# Tuning a minibinder against Enhancer of rudimentary

The target is Enhancer of rudimentary, from Mucorales.

Target sequence: MGNHTILLLQAHPGQSSRTYFDFPTESEAMDHIAGLYEVRLAKENPNAGQVQYRAEDLFRFIDTYKEFVALVFDPNALTYQPRDKDWIKDRLIAHFSGQQAEELPPVNQQPRYNSSHHQRRRRH

Starting binder: MKLSDKDQRLFDFLLDFFVENSGDDDAARKENAKRLIERILKVHPDAVRNAALQILRFFDGFDIRDQ

Here is the predicted structure of the unmutated complex.
Amino acid sequence: MGNHTILLLQAHPGQSSRTYFDFPTESEAMDHIAGLYEVRLAKENPNAGQVQYRAEDLFRFIDTYKEFVALVFDPNALTYQPRDKDWIKDRLIAHFSGQQAEELPPVNQQPRYNSSHHQRRRRH
Amino acid sequence: MKLSDKDQRLFDFLLDFFVENSGDDDAARKENAKRLIERILKVHPDAVRNAALQILRFFDGFDIRDQ
Repeated sequence: MGNHTILLLQAHPGQSSRTYFDFPTESEAMDHIAGLYEVRLAKENPNAGQVQYRAEDLFRFIDTYKEFVALVFDPNALTYQPRDKDWIKDRLIAHFSGQQAEELPPVNQQPRYNSSHHQRRRRH
Repeated sequence: MKLSDKDQRLFDFLLDFFVENSGDDDAARKENAKRLIERILKVHPDAVRNAALQILRFFDGFDIRDQ
């Protein structure tokens, strides 16, 4: 179960760096956030087939943004509620922990799923 | 459902705002923003104004003294 989530980003003070995404669920928004960082890591490590990272690395990446906010629909209030970086970080932790139960999360420590390739797993 | 004239002007302002901040051409930017508005309407029509105001507060100068 998830609520419509609008992600509002601004990477630098320049207005041209403002962008948005929206997702049917918070979980899909969290996947997108992790994907933003993973694209950057792949660019920085073009020879690696698989790049491991820690949650605090992803959080540091989020902290480099000028603005990084989620608007999450609250069906009780019938409004979108603004959520800051700290909230998003907490949701990312919960999201990755739930993915460990299904298949393969990004690695902070070694994930417990024993299917061999933990970061390369397509569990969607 | 149709937006009120006030809400329509608000979303037209959002369309122009995101056009300036996208790498796409003007038609694609307007279409993407229209699709966002339609998805918000599908979630709940009464949330449309709140969503638009939150987006505008966040991006339009980051200053709420005009609100």

All structures and binding changes here come from computational predictions, not measurements.

## 1. Phe18His/Leu36Val

The binder's Phe18, in helix 1, rests against target Tyr20, while its Leu36, in helix 2, touches target Ile6, Tyr20 and Asp22. Checked in silico, Phe18His/Leu36Val looks like a wash, so the starting design remains the parent.

His18 makes no lasting contact, and the shorter Val36 misses Ile6. The binder shifts, however, and its Phe58 gains a backbone hydrogen bond to target Arg18, which may help offset the losses.

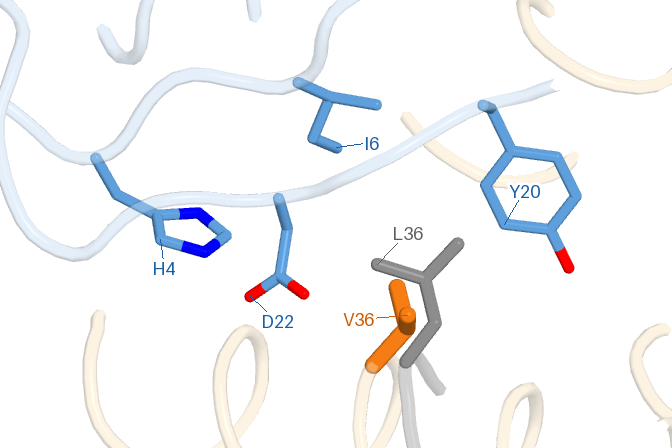
Leu36Val near target Ile6, Tyr20 and Asp22, with the old side chain gray, the new one orange and target residues blue. The close-ups each come from a single predicted structure, whose polar contacts are dashed; the discussion ignores those that don't recur across predictions.

## 2. Phe18Lys/His44Ile/Asp46Ser/Phe59Val

In the parent, Phe18 meets target Tyr20, His44 meets target Phe73 and Leu78, and Phe59 meets target Leu8 and Arg18. Asp46 has no stable partner. Honestly, this mutant looks like a big step backward in the prediction.

It cannot be placed reliably on the target, so contacts cannot say which replacement is responsible.

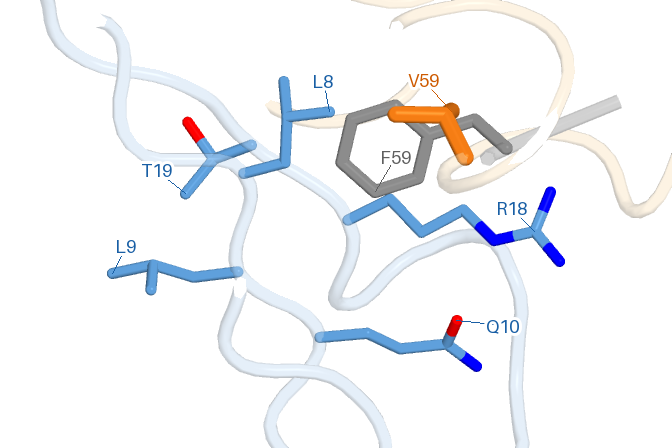
Phe59Val beside target Leu8, Leu9 and Arg18.

## 3. Asn21Phe/His44Trp

Binder Asn21 lies against target Arg18, and His44, in the loop after helix 2, against target Phe73 and Leu78. If Asn21Phe/His44Trp is engineered in, the target is predicted to find the binder a looser partner.

No dependable binding arrangement emerges. One or both of the bulkier rings may be hard to accommodate.

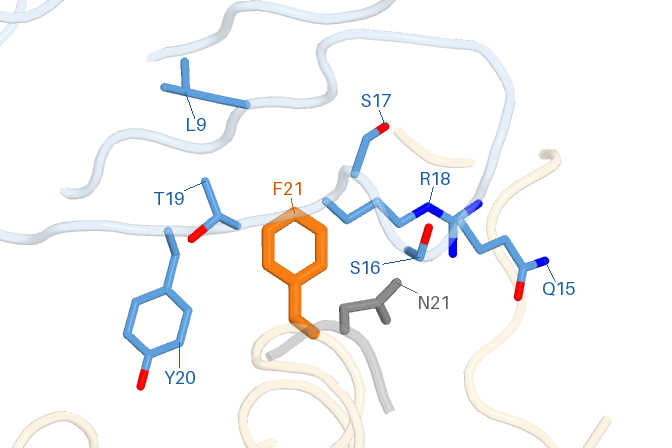
Asn21Phe, overlaid on the parent's pose, near target Arg18, Thr19 and Tyr20.

## 4. Phe18Tyr/Leu36Met/Arg39His/Phe58His

The parent's Phe18 and Leu36 both touch target Tyr20, Arg39 forms a salt bridge with target Asp22, and Phe58 covers target Leu8, Glu67 and Val69. Flagging this mutant: probably far looser than the parent, by the computed result.

Its position on the target is uncertain. Mostly neutral histidine could weaken both the salt bridge and the hydrophobic packing, though neither effect is isolated.

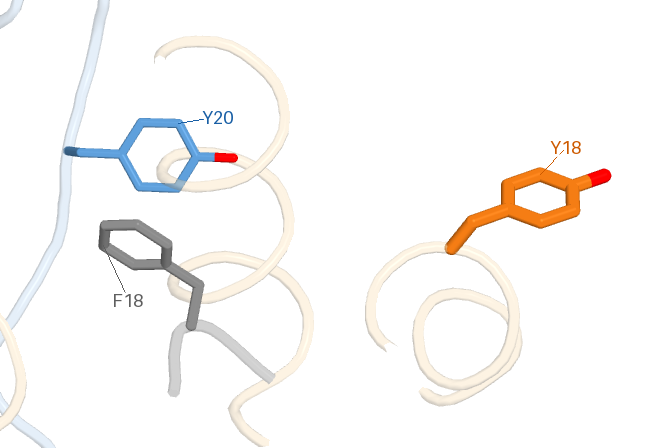
Phe18Tyr, overlaid on the parent's pose, beside target Tyr20.

## 5. Asn32Ile/Phe58Met/Phe59Glu/Phe62Asp

Binder Asn32 and Phe62 only graze target Tyr20 and Arg18, respectively, while Phe58 and Phe59, in helix 3, share target Leu8. Checked in silico, the combination looks like a major downgrade.

The model settles on no convincing complex. Removing three aromatic rings at once may strip away too much hydrophobic surface.

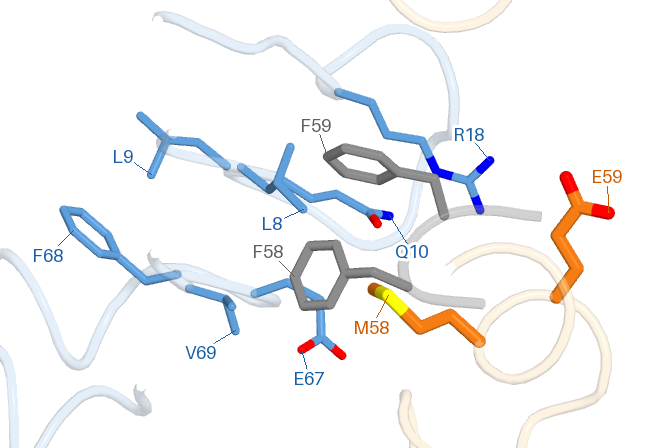
Phe59Glu and Phe58Met, overlaid on the parent's pose, near target Leu8, Arg18 and Val69.

## 6. Asp24Ala

Asp24 sits in the binder's first loop, without a consistent target contact. Honestly, the modelled Asp24Ala mutant looks like a step backward.

Its placement becomes unreliable, which the contacts do not explain. Aspartate often stabilizes turns, so it may help shape the binder itself.

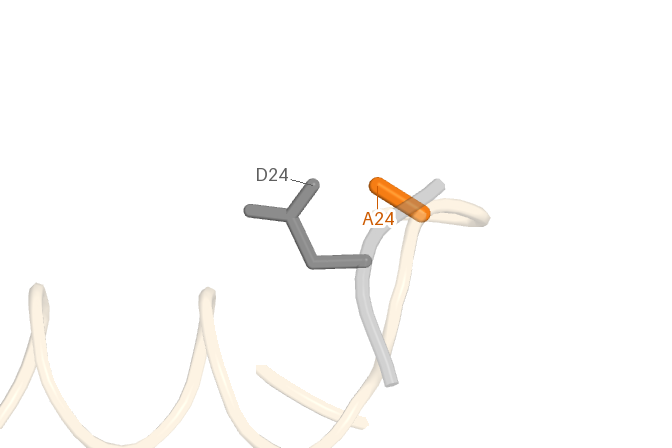
Asp24Ala, overlaid on the parent's pose, with no target residue near enough to show.

## 7. Phe17Tyr/Asn21His/His44Ile/Asp46Trp

The binder's Phe17 and Asn21 lean on target Arg18, His44 touches target Phe73 and Leu78, and Asp46 has no regular contact. With all four replacements engineered in, the target is expected to find it a much looser partner.

The modelled complex is too uncertain to trace the loss to any one position.

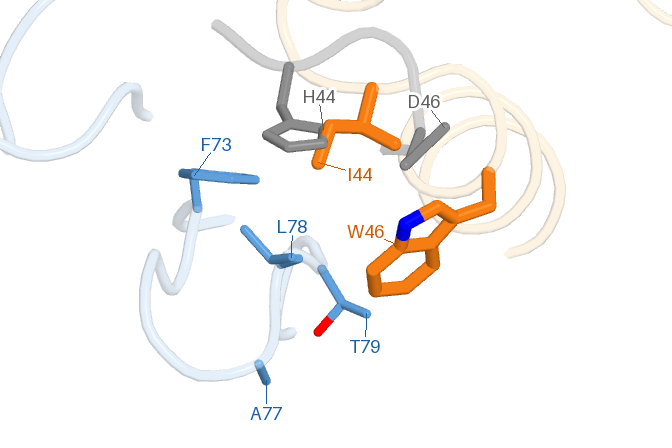
His44Ile and Asp46Trp near target Phe73, Leu78 and Thr79.

## 8. Phe18Leu/Leu36Val/Asn50Ser/Phe62Val

Binder Phe18 and Leu36 share target Tyr20, and Phe62 brushes target Arg18. Asn50, in helix 3, touches target Thr79 and hydrogen-bonds to the backbone of target Tyr80. Flagging this set: probably tighter than the parent, according to the prediction. All four replacements carry forward.

The binder shifts. Leu18 touches Tyr20 and adds a backbone hydrogen bond to it, and binder Asn21 and Asn32 now engage that tyrosine too. Val36 keeps only target Asp22, Ser50 preserves the asparagine's contacts, and Val62 has no firm partner. A better fit around Tyr20 may explain the gain, but no single replacement can claim it.

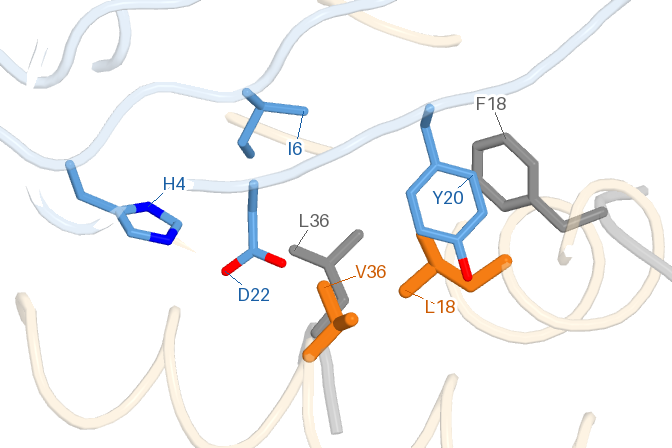
Leu36Val and Phe18Leu with target Ile6, Tyr20 and Asp22.

## 9. Phe58Val

In the new parent, Phe58 lies on target Val69 and Pro82. Checked in silico, Phe58Val looks like an upgrade, and it is kept.

Val58 trades Pro82 for target Leu8 while holding Val69, and binder Gln54 settles against target Tyr80. A compact hydrophobic side chain probably lets helix 3 sit more comfortably on the target's strands.

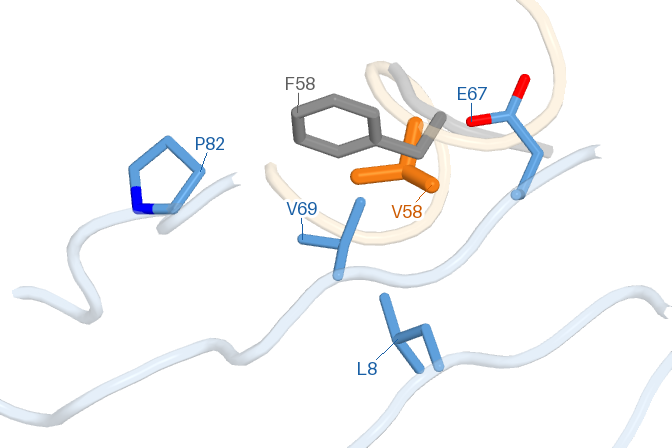
Phe58Val among target Leu8, Val69 and Pro82.

## 10. Ser50Thr

Binder Ser50 touches target Thr79 and hydrogen-bonds to the backbone of target Tyr80. Honestly, the Ser50Thr mutant looks like a step backward in the model.

Thr50 keeps both interactions, but binder Asn32 loses its hydrogen bond to target Tyr20, and Phe59 leaves target Gln10. The extra methyl group may nudge the binder enough to disturb distant contacts.

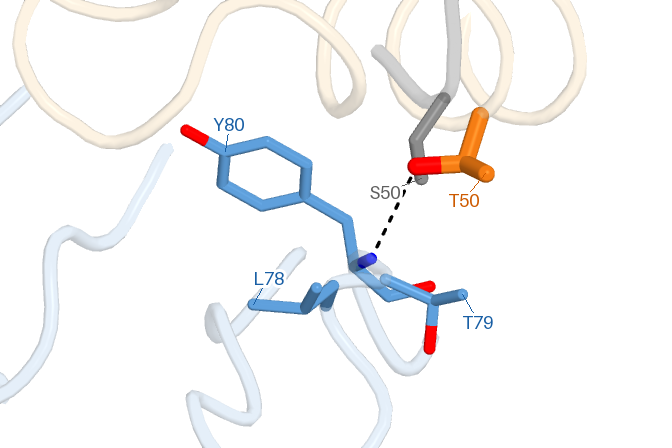
Ser50Thr beside target Leu78, Thr79 and Tyr80.

## 11. Gly23Pro/Asp46Ser

Neither Gly23, in the binder's first loop, nor Asp46, in helix 3, holds on to the target. If Gly23Pro/Asp46Ser is engineered in, the target is predicted to find the binder a tighter partner. This mutant becomes the parent.

Pro23 nestles against target Tyr20 and Phe21, and its neighbor Ser22 also reaches Tyr20, while Ser46 just skims target Leu78. Proline plausibly stiffens the loop and offers the aromatic residues a nonpolar surface, though its effect is not separated from the serine's.

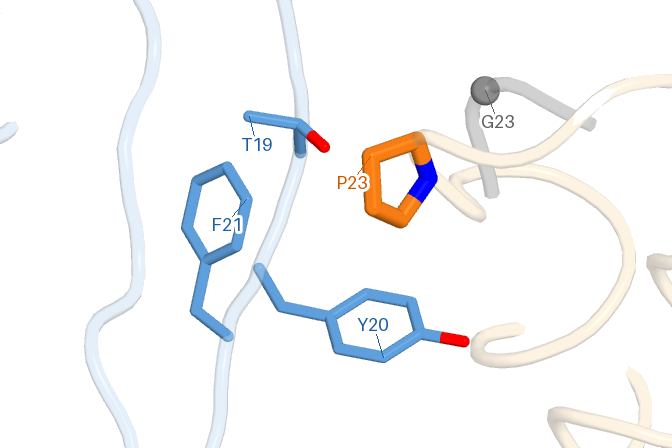
Gly23Pro next to target Thr19, Tyr20 and Phe21.

## 12. Phe17Trp/Leu18Phe/Ser22Thr/Phe59Ile

Binder Phe17, Leu18 and Ser22 now cluster around target Tyr20, while Phe59 spans target Leu8, Leu9, Arg18 and Glu67. Flagging this mutant: probably much looser than the parent, as modelled.

Trp17 adds Arg18 and Thr22 hydrogen-bonds to Tyr20. However, Phe18 lacks the leucine's backbone hydrogen bond, Ile59 scarcely reaches Arg18, and binder Pro23 leaves both aromatic partners. The larger side chains may overcrowd the Tyr20 site.

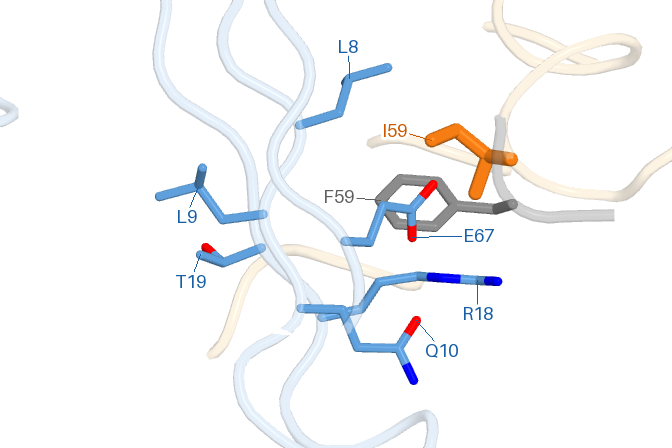
Phe59Ile near target Leu8, Arg18 and Glu67.

## 13. Ser22Thr/Ala51Ile

The parent's Ser22 touches target Tyr20, and Ala51, in helix 3, faces target Tyr80. Checked in silico, Ser22Thr/Ala51Ile looks like a severe downgrade.

Thr22 only grazes Tyr20. Ile51 adds target Ile6, but binder Gln54 loses its hydrogen bond to the Tyr80 backbone and Ala47 leaves target Phe73. Isoleucine may wedge the helix away, although Ser22Thr, shared with the previous mutant, is also a suspect.

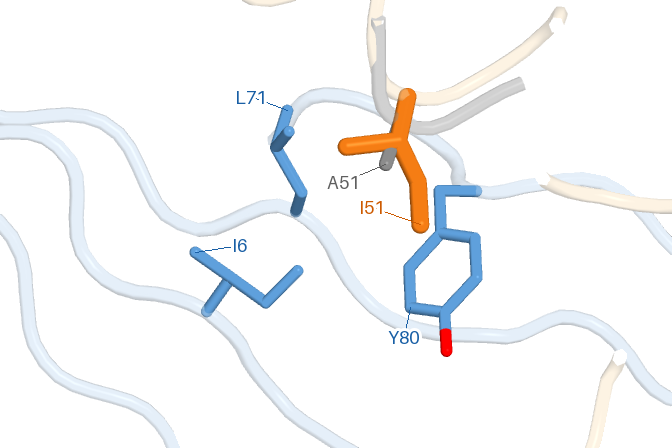
Ala51Ile facing target Ile6, Leu71 and Tyr80.

## 14. Val19Ala

Val19, in the binder's helix 1, makes no sustained target contact. Honestly, the Val19Ala mutant looks like a large predicted step backward.

Ala19 brushes target Tyr20, but binder Phe17 loses target Leu8 and Tyr20, and Asn21 loses its backbone hydrogen bond to target Thr19. Valine may provide internal packing that holds these neighbors in place.

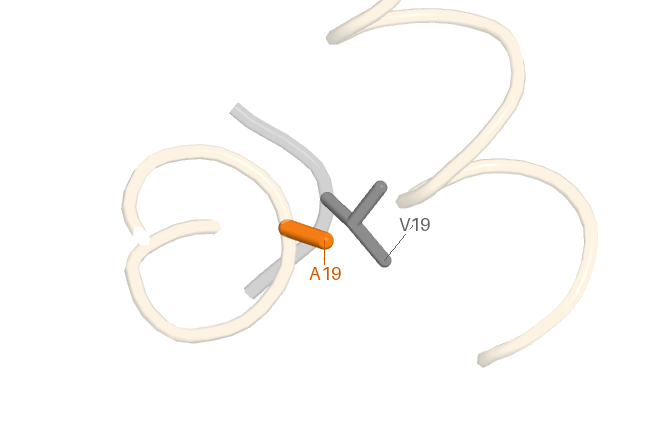
Val19Ala, with no target residue close enough to draw.

## 15. Phe59Glu

Binder Phe59 contacts target Leu8, Leu9, Arg18 and Glu67, with a backbone hydrogen bond to Arg18. If Phe59Glu is engineered in, the target is expected to find an essentially unchanged partner. The parent keeps Phe59.

Glu59 exchanges those contacts for a salt bridge with Arg18. Charge pairing apparently makes up for the lost packing, suggesting that this replacement alone does not account for mutant 5.

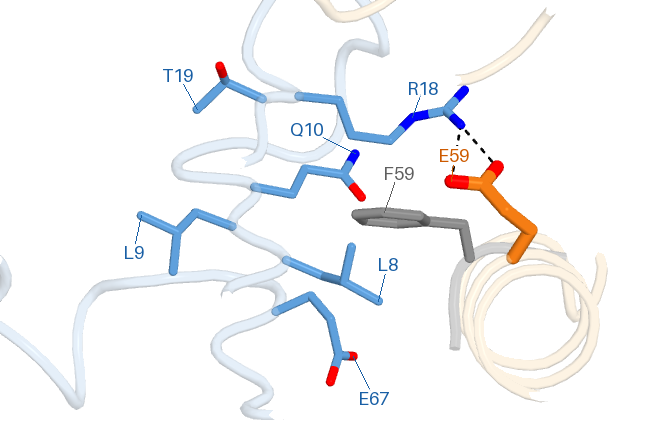
Phe59Glu with target Leu8, Arg18 and Glu67.

## 16. Val43Phe

Val43, at the end of the binder's helix 2, touches target His4 and Phe73. Flagging Val43Phe: probably looser than the parent, by prediction.

Phe43 keeps only His4, and the binder shifts. Its Val36 gains target Tyr20, but Phe17 loses that residue and target Leu8. The ring seems too large to fit without disturbing helix 1's contacts.

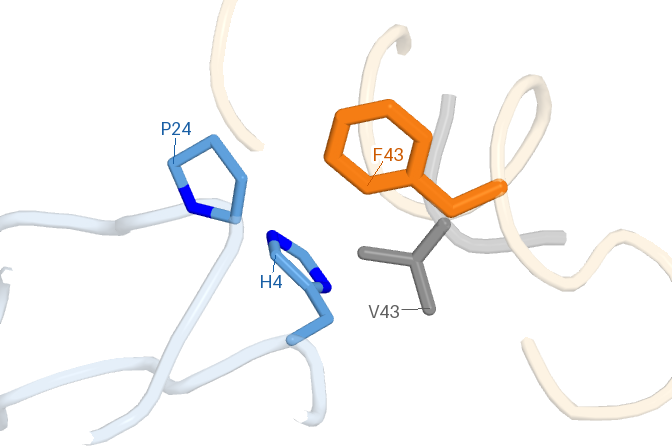
Val43Phe near target His4 and Pro24, with the parent overlaid on the mutant's pose.

## 17. Phe17Ile/Val43Gln

Binder Phe17 bridges target Leu8 and Tyr20, as Val43 does target His4 and Phe73. Checked in silico, Phe17Ile/Val43Gln looks like a steep downgrade.

Ile17 loses its hold and Gln43 hardly reaches His4. Binder Arg29 and Asn32 gain hydrogen bonds to Tyr20, but Asn21 and Ser22 slip off it. The new polar contacts apparently cannot repay the packing lost at both sites.

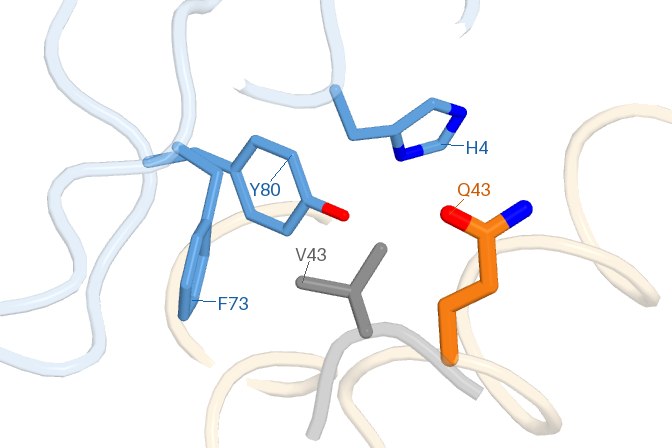
Val43Gln near target His4, Phe73 and Tyr80.

## 18. Val43His

This replacement changes only binder Val43, the partner of target His4 and Phe73. Honestly, the computed Val43His mutant looks like a long step backward.

His43 retains only Phe73, while binder Pro23 loses target Tyr20 and Gln54 loses its hydrogen bond to target Tyr80. Together with phenylalanine and glutamine, histidine suggests a site suited to a small nonpolar residue.

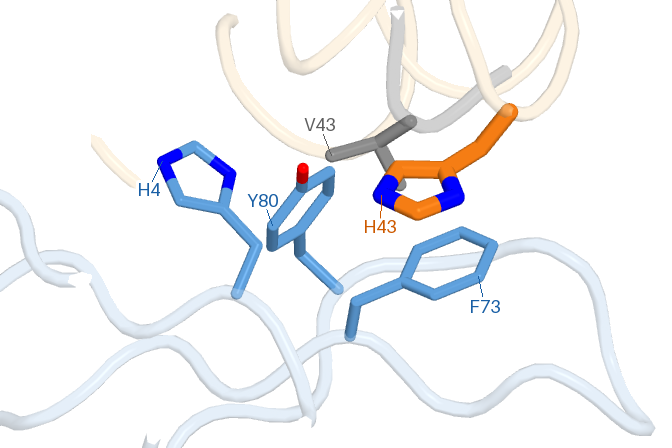
Val43His beside target His4, Phe73 and Tyr80.

## 19. Gln54Met

Gln54, in the binder's helix 3, lies against target Leu71 and Pro82 and hydrogen-bonds to the backbone of target Tyr80. With Gln54Met engineered in, the target is predicted to find much the same partner, so the parent stands.

Met54 gives up the hydrogen bond but contacts all three residues. The added hydrophobic packing probably balances the loss.

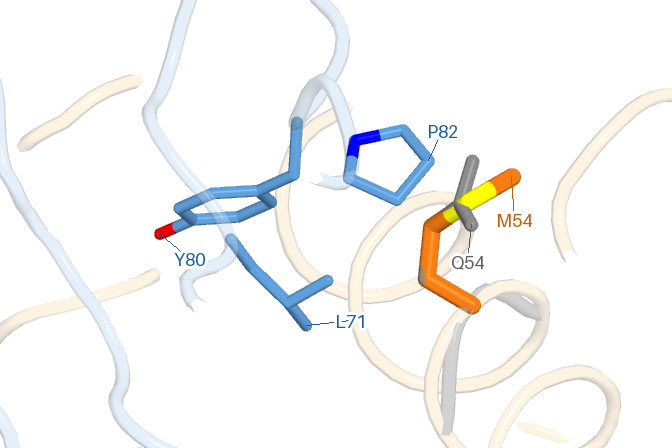
Gln54Met among target Leu71, Tyr80 and Pro82.

## What this target wants

The best design is mutant 11, which carries Phe18Leu/Gly23Pro/Leu36Val/Asp46Ser/Asn50Ser/Phe58Val/Phe62Val. It is predicted to be far better than the start, with a confidently modelled interface.

Final binder: MKLSDKDQRLFDFLLDFLVENSPDDDAARKENAKRVIERILKVHPSAVRSAALQILRVFDGVDIRDQ

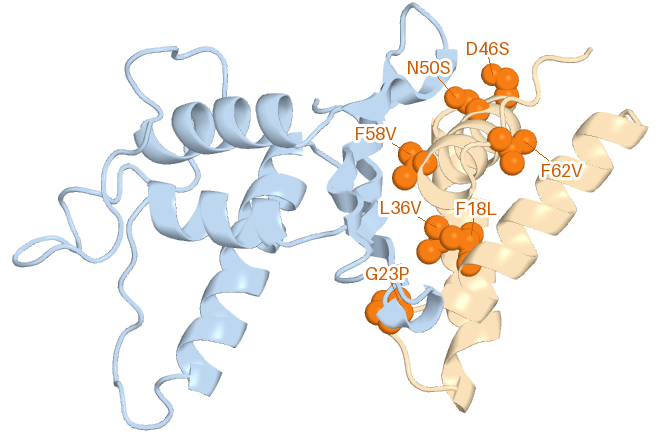
The final complex, with the target pale blue, the binder pale orange and side chains that differ from the start as orange spheres.

The predictions favor a binder that wraps target Tyr20 closely. Here that means aromatic Phe17, aliphatic Leu18, Asn21 with its backbone hydrogen bond to target Thr19, small Ser22 and rigid Pro23.

Across the target's strands, they favor compact side chains: binder Val43 against target His4 and Phe73, Ala47 and Ala51 against target Tyr80, and Val58 against target Leu8 and Val69. The binder's Ile40 and Ile55 complete this hydrophobic face. For polar contacts, its Ser50 hydrogen-bonds to the Tyr80 backbone, while Arg39 and Asp60 form salt bridges with target Asp22 and Arg18, respectively. Binder position 54 accepts glutamine or methionine, and position 59 phenylalanine or glutamate.

The predictions disfavor larger residues at binder position 43, threonine at 50 and, less certainly, added bulk at 22 or 51. They also argue against trimming Val19 or Asp24 to alanine: a residue can matter even without steadily touching the target.